How do you get a protein to hold on to a patch of β-strands and loops where histidines and positively charged side chains sit among hydrophobic ones? That was the problem facing a nanobody against our target, a DNA ligase D 3'-phosphoesterase domain-containing protein.

Here is the target sequence: MDGEDDGLRDYHGKRDFGRTGEPAGPGAPGEGGAPGGDGPPRFVVQIHDASTLHFDFRLQVADVLKSWSVPKGPSADPRDKRLAVPTEDHPLEYEEFEGVIPAGEYGGGTVIVWDHGTYEPLSHDRRGRPVDFAESLAHGHARFRLHGAKLRGEYALTRFRGGPDGDAGADAAWLLVKTAGGGRGHGTPDPRRARSARTGRTLARVAAEHGEE

And here is the starting nanobody: QVQLVESGGGSVQAGGSLRLSCAASGNTDNIDLMGWFRQAPGKEREGVAALPVIIEIAYYADSVKGRFTVSLDNAKNTVYLQMNSLKPEDTALYYCAADYGFNDKALLKPEQYDYWGQGTQVTVSA

The structures and binding outcomes I'll describe were all computed, and none was measured. Numbering runs sequentially along each chain, with no antibody scheme. Every mutation was in the nanobody, and each mutant was compared with the parent sequence, the best design up to that point.

## Mutant 1: D32E

We began in CDR1, where D32 hydrogen-bonded to target H141 and formed a salt bridge with target R143. D32E, which lengthened the acid by one carbon, ranked better and became the parent sequence. Glutamate kept those interactions, while binder N30 and Y100 reached target H124 and binder D99 paired with target R126. The benefit may have come from these surrounding adjustments.

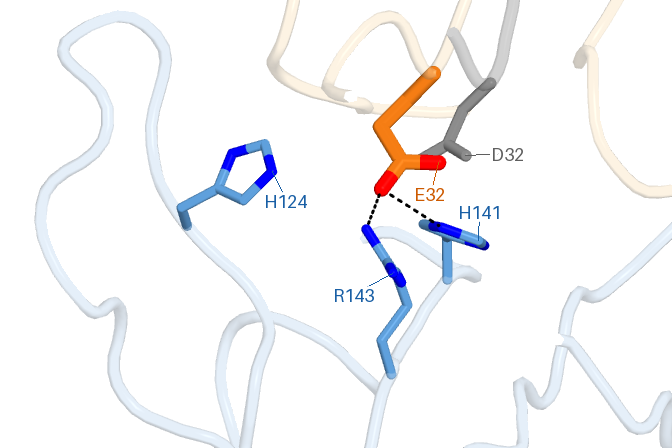
D32E near target H124, H141 and R143, with the old side chain gray, the new one orange and target residues blue. In every panel, a dashed line is a polar contact in that particular model; the discussion ignores those that don't recur across predictions.

## Mutant 2: D99N+F102Y

In CDR3, D99 had that salt bridge to target R126, and F102 rested against target G140 and H141. D99N+F102Y came out ahead in the prediction and was carried forward. Neutral N99 still touched R126, Y102 hydrogen-bonded to H141, and binder G101 gained a backbone bond with target D125. The added hydroxyl plausibly helped, but we can't credit either mutation alone.

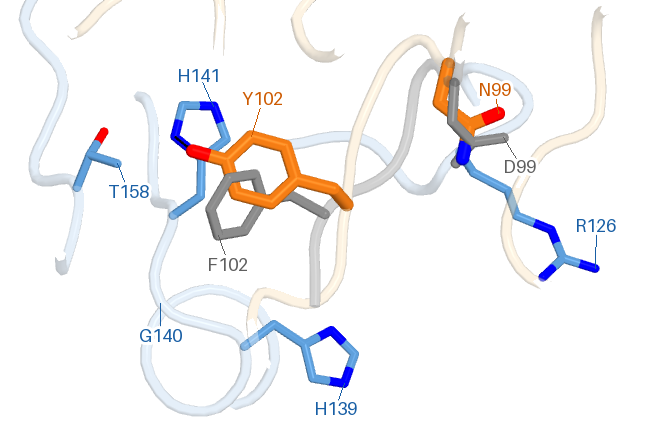
D99N+F102Y with target R126, G140, H141 and T158.

## Mutant 3: Y100N

Y100N replaced a tyrosine that lay against target R127 and G128 and shared a backbone hydrogen bond with target R126. It ranked far lower, and the nanobody could not be placed reliably. Perhaps the ring supported the shape of CDR3 in a way a small amide could not.

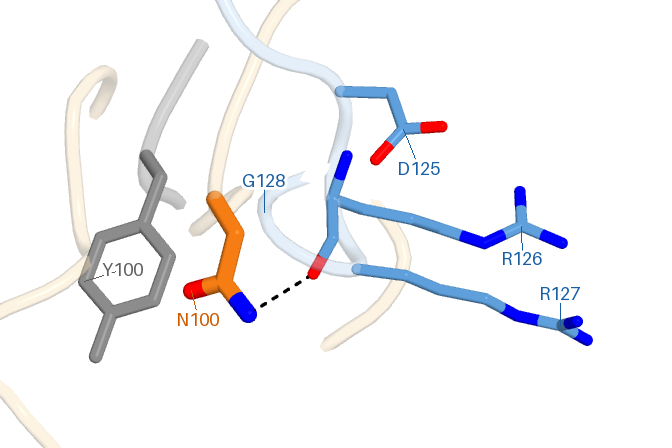
Y100N beside target D125, R126, R127 and G128.

## Mutant 4: E32D

E32D restored the original aspartate where glutamate had engaged target H141 and R143. This mutant ranked higher and became the parent sequence. The hydrogen bond and salt bridge survived, though some CDR3 contacts around target R126 disappeared. Notice that each acid had now beaten the other, so the preferred length probably depended on the intervening CDR3 mutations.

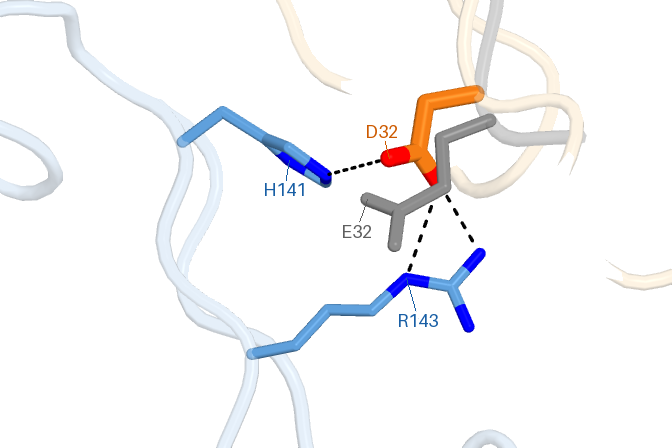
E32D with target H141 and R143.

## Mutant 5: I57M

Over in CDR2, I57 leaned on target F160. I57M ranked about level and was not kept. Methionine only grazed F160, and the nanobody shifted, gaining interactions with target K81 while losing those of binder Y59 with target R161. These changes may have canceled out.

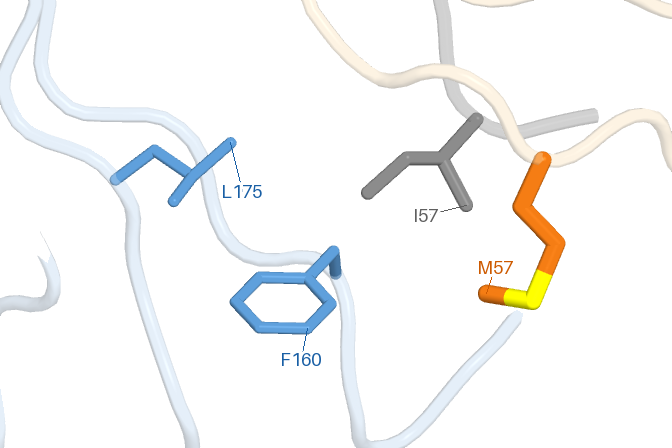
I57M near target F160 and L175.

## Mutant 6: N103K+D104K

N103 touched target H139, while D104 bonded to the H139 backbone and formed a salt bridge with target R159. N103K+D104K was computed to be strongly unfavorable, leaving no trustworthy bound arrangement. Trading an acid for added positive charge beside an arginine likely caused repulsion, though the mutations were not separated.

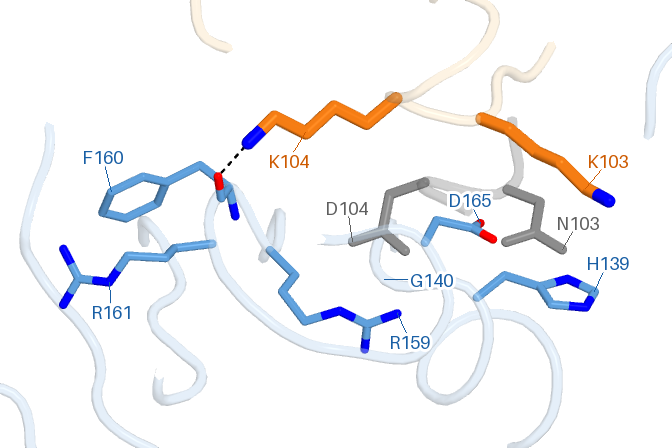
N103K+D104K with target H139, R159 and R161.

## Mutant 7: E56G

E56G removed a CDR2 side chain that had no lasting contact with the target. The mutant was predicted to bind more tightly and became the parent sequence. Glycine made no steady contact either, but its neighbors rearranged. Binder I54 left target T179 for T158 and gained a backbone hydrogen bond to target K81, while binder I55 moved from target T158 and L175 to F160. Glycine's backbone freedom may have let the loop settle better.

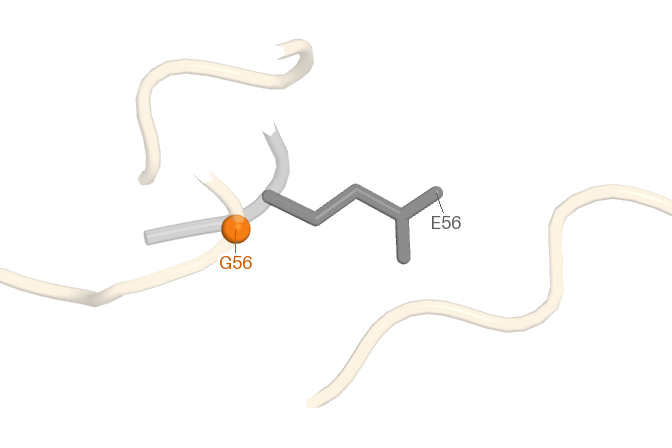
E56G, with no target residue close enough to draw.

## Mutant 8: D29R

D29R reversed the charge of a CDR1 residue that only brushed target R143. The ranking hardly moved, and the parent sequence stayed. Arginine found no stable partner, so despite some CDR2 repacking, charge here seemed to matter little.

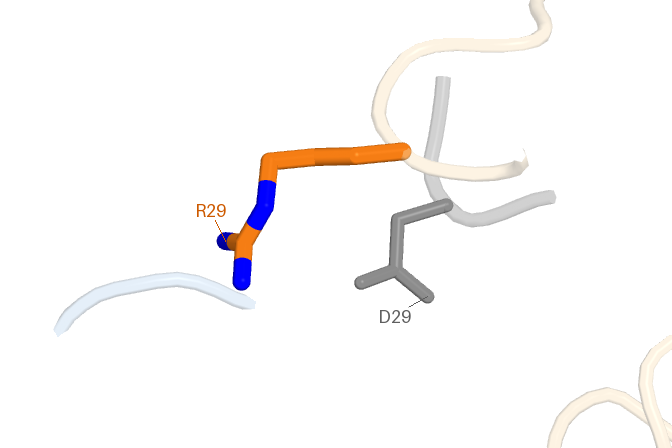
D29R, with no target residue within drawing range.

## Mutant 9: D104H+K105V

By now D104 engaged target H139, R159 and R161, while its neighbor K105 sat near the like charge of R159. D104H+K105V came out far behind in the prediction, with no dependable placement on the target. Loss of the salt bridge is a reasonable suspect, but valine may have contributed.

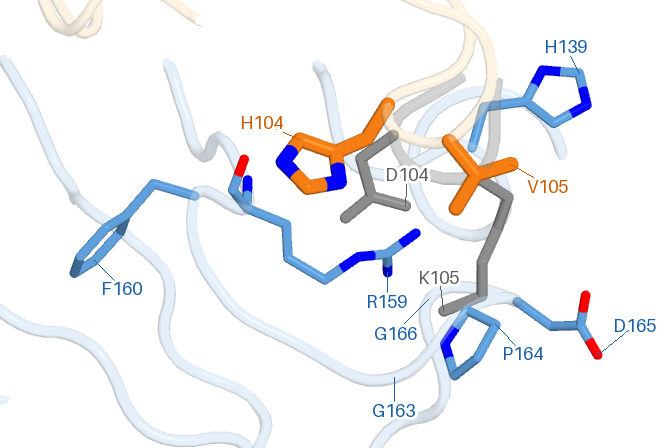
D104H+K105V near target H139, R159 and F160.

## Mutant 10: I31T+D104A

I31T+D104A changed an isoleucine that scarcely reached target R143, along with the aspartate paired with target R159. The pair ranked far worse. T31 had no persistent contact. A104 kept the backbone bond to target H139 and touched target G140, but could form no salt bridge. That loss probably mattered, although we can't exclude a cost from I31T.

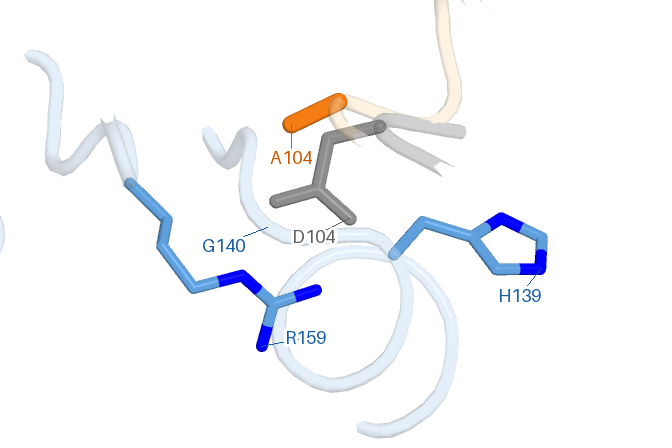
D104A with target H139, G140 and R159.

## Mutant 11: T28I

T28, in CDR1, had no regular partner on the target. T28I was computed to be roughly neutral and was set aside. Isoleucine found no partner either, suggesting that this position lay outside the working interface.

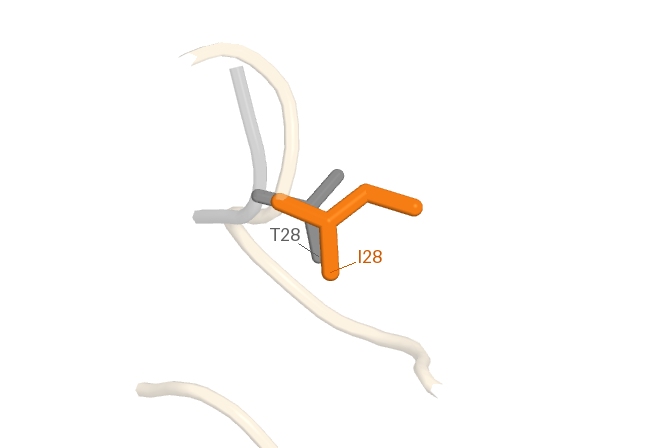
T28I, with no target residue near enough to show.

## Mutant 12: K105W

K105W put a large aromatic group in place of the lysine near target R159. It was predicted to bind much more weakly. Tryptophan settled against target H139, while binder I54 lost its hold on target K81 and T158. The bulk may have displaced the nanobody enough to outweigh any relief from repulsion.

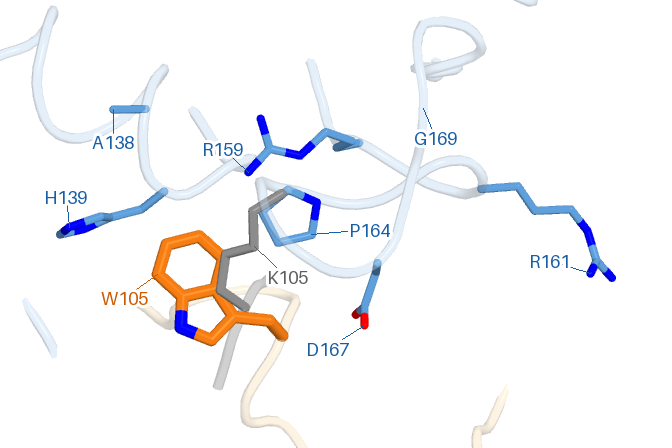
K105W among target A138, H139, R159 and R161.

## Mutant 13: I54R

I54 nestled against target T158 and V177, its backbone bonded to target K81. With I54R, the design ranked far lower. Arginine lost those contacts, touched target T179 and approached the positive charge of target R143. Poorer packing and repulsion probably both played a part.

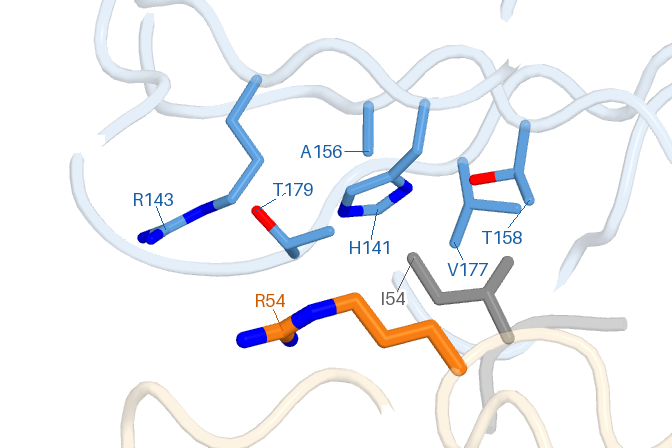
I54R with target R143, T158, V177 and T179.

## Mutant 14: Y59T

Y59T shortened a tyrosine that lay along target R161 and hydrogen-bonded to its backbone. It came out about even in the prediction and was not adopted. Threonine lost those contacts, but binder N30 and D32 gained others with target R143, possibly compensating.

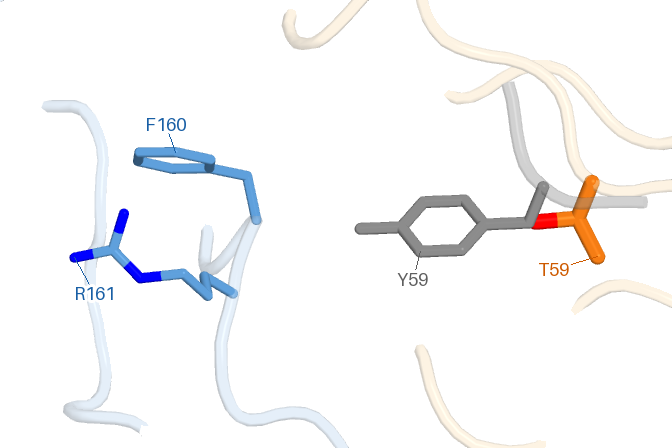
Y59T beside target F160 and R161.

## Mutant 15: D104Y

D104Y changed only the aspartate that engaged target H139, R159 and R161. The result was computed to be highly unfavorable. Yet tyrosine kept the backbone hydrogen bonds, packed against those same residues and even hydrogen-bonded to R159. What it lacked, like every replacement tried here, was a negative charge, which points to the salt bridge as the important feature.

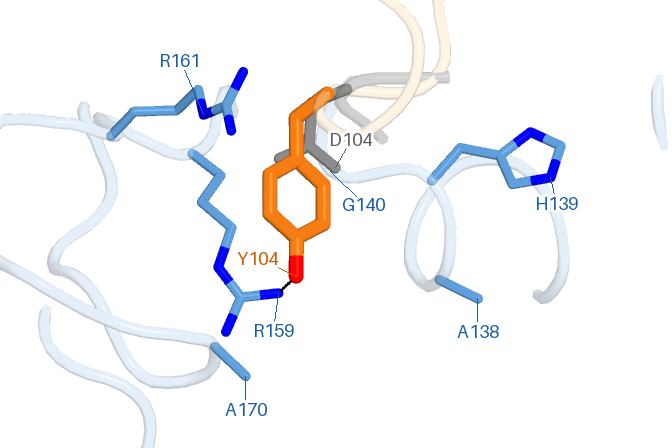
D104Y with target H139, R159 and R161.

## Mutant 16: D32L

D32L put a hydrophobic side chain where aspartate bonded to target H141 and R143. It ranked far worse. Leucine touched R143 without the salt bridge or the H141 hydrogen bond, and binder Y102 lost a hydrogen bond to target T158. Since both acids had served here, the carboxylate was likely what counted.

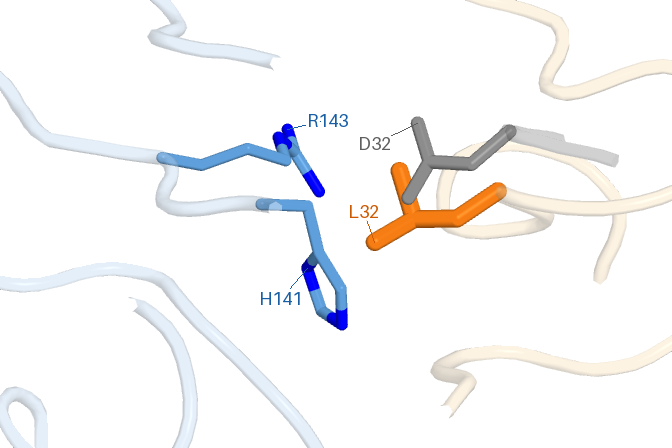
D32L near target H141 and R143.

## Mutant 17: Y59Q

Y59Q exchanged the tyrosine on target R161 for a flexible amide. The ranking was essentially unchanged, and the parent sequence stood. Glutamine, like threonine, made no lasting contact, suggesting that the tyrosine's interactions were dispensable.

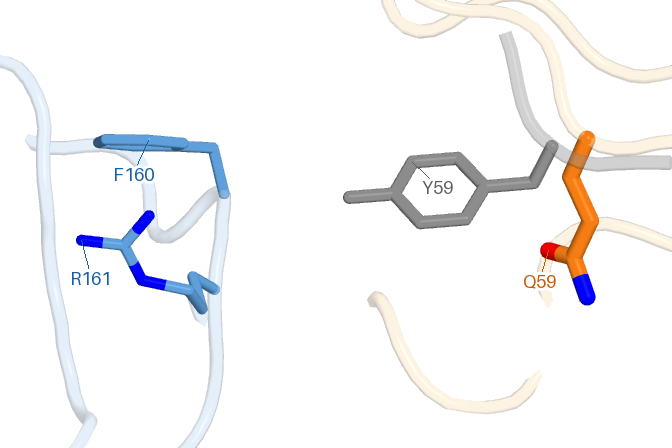
Y59Q beside target F160 and R161.

## What the predictions favored

The best design was mutant 7, carrying E56G+D99N+F102Y relative to the start. It ranked far better than the starting nanobody, and its interface was predicted with confidence.

Here is its sequence: QVQLVESGGGSVQAGGSLRLSCAASGNTDNIDLMGWFRQAPGKEREGVAALPVIIGIAYYADSVKGRFTVSLDNAKNTVYLQMNSLKPEDTALYYCAANYGYNDKALLKPEQYDYWGQGTQVTVSA

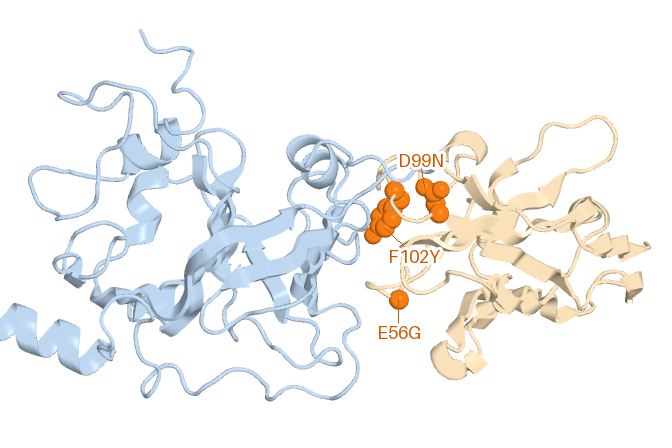
The whole final complex, with the target pale blue, the binder pale orange and side chains that differ from the start as orange spheres.

So what did this target want? The predictions favored acids facing its arginines: aspartate at binder position 104 for target R159, and an acid at 32, ultimately aspartate, for target H141 and R143. Binder D114 also paired with target R126, though it was never mutated.

In CDR2, they favored hydrophobic I54 against target T158 and V177, with a flexible glycine at 56 and the untested I55 on target F160. In CDR3, they favored keeping Y100 and taking N99 and Y102 as a pair. Binder positions 28, 29, 57 and 59 tolerated what was tried, without gain.

The predictions argued against removing the acids at 32 and 104, or putting arginine at 54, asparagine at 100 or tryptophan at 105. At this site, extra packing did not make up for a lost, well-placed negative charge.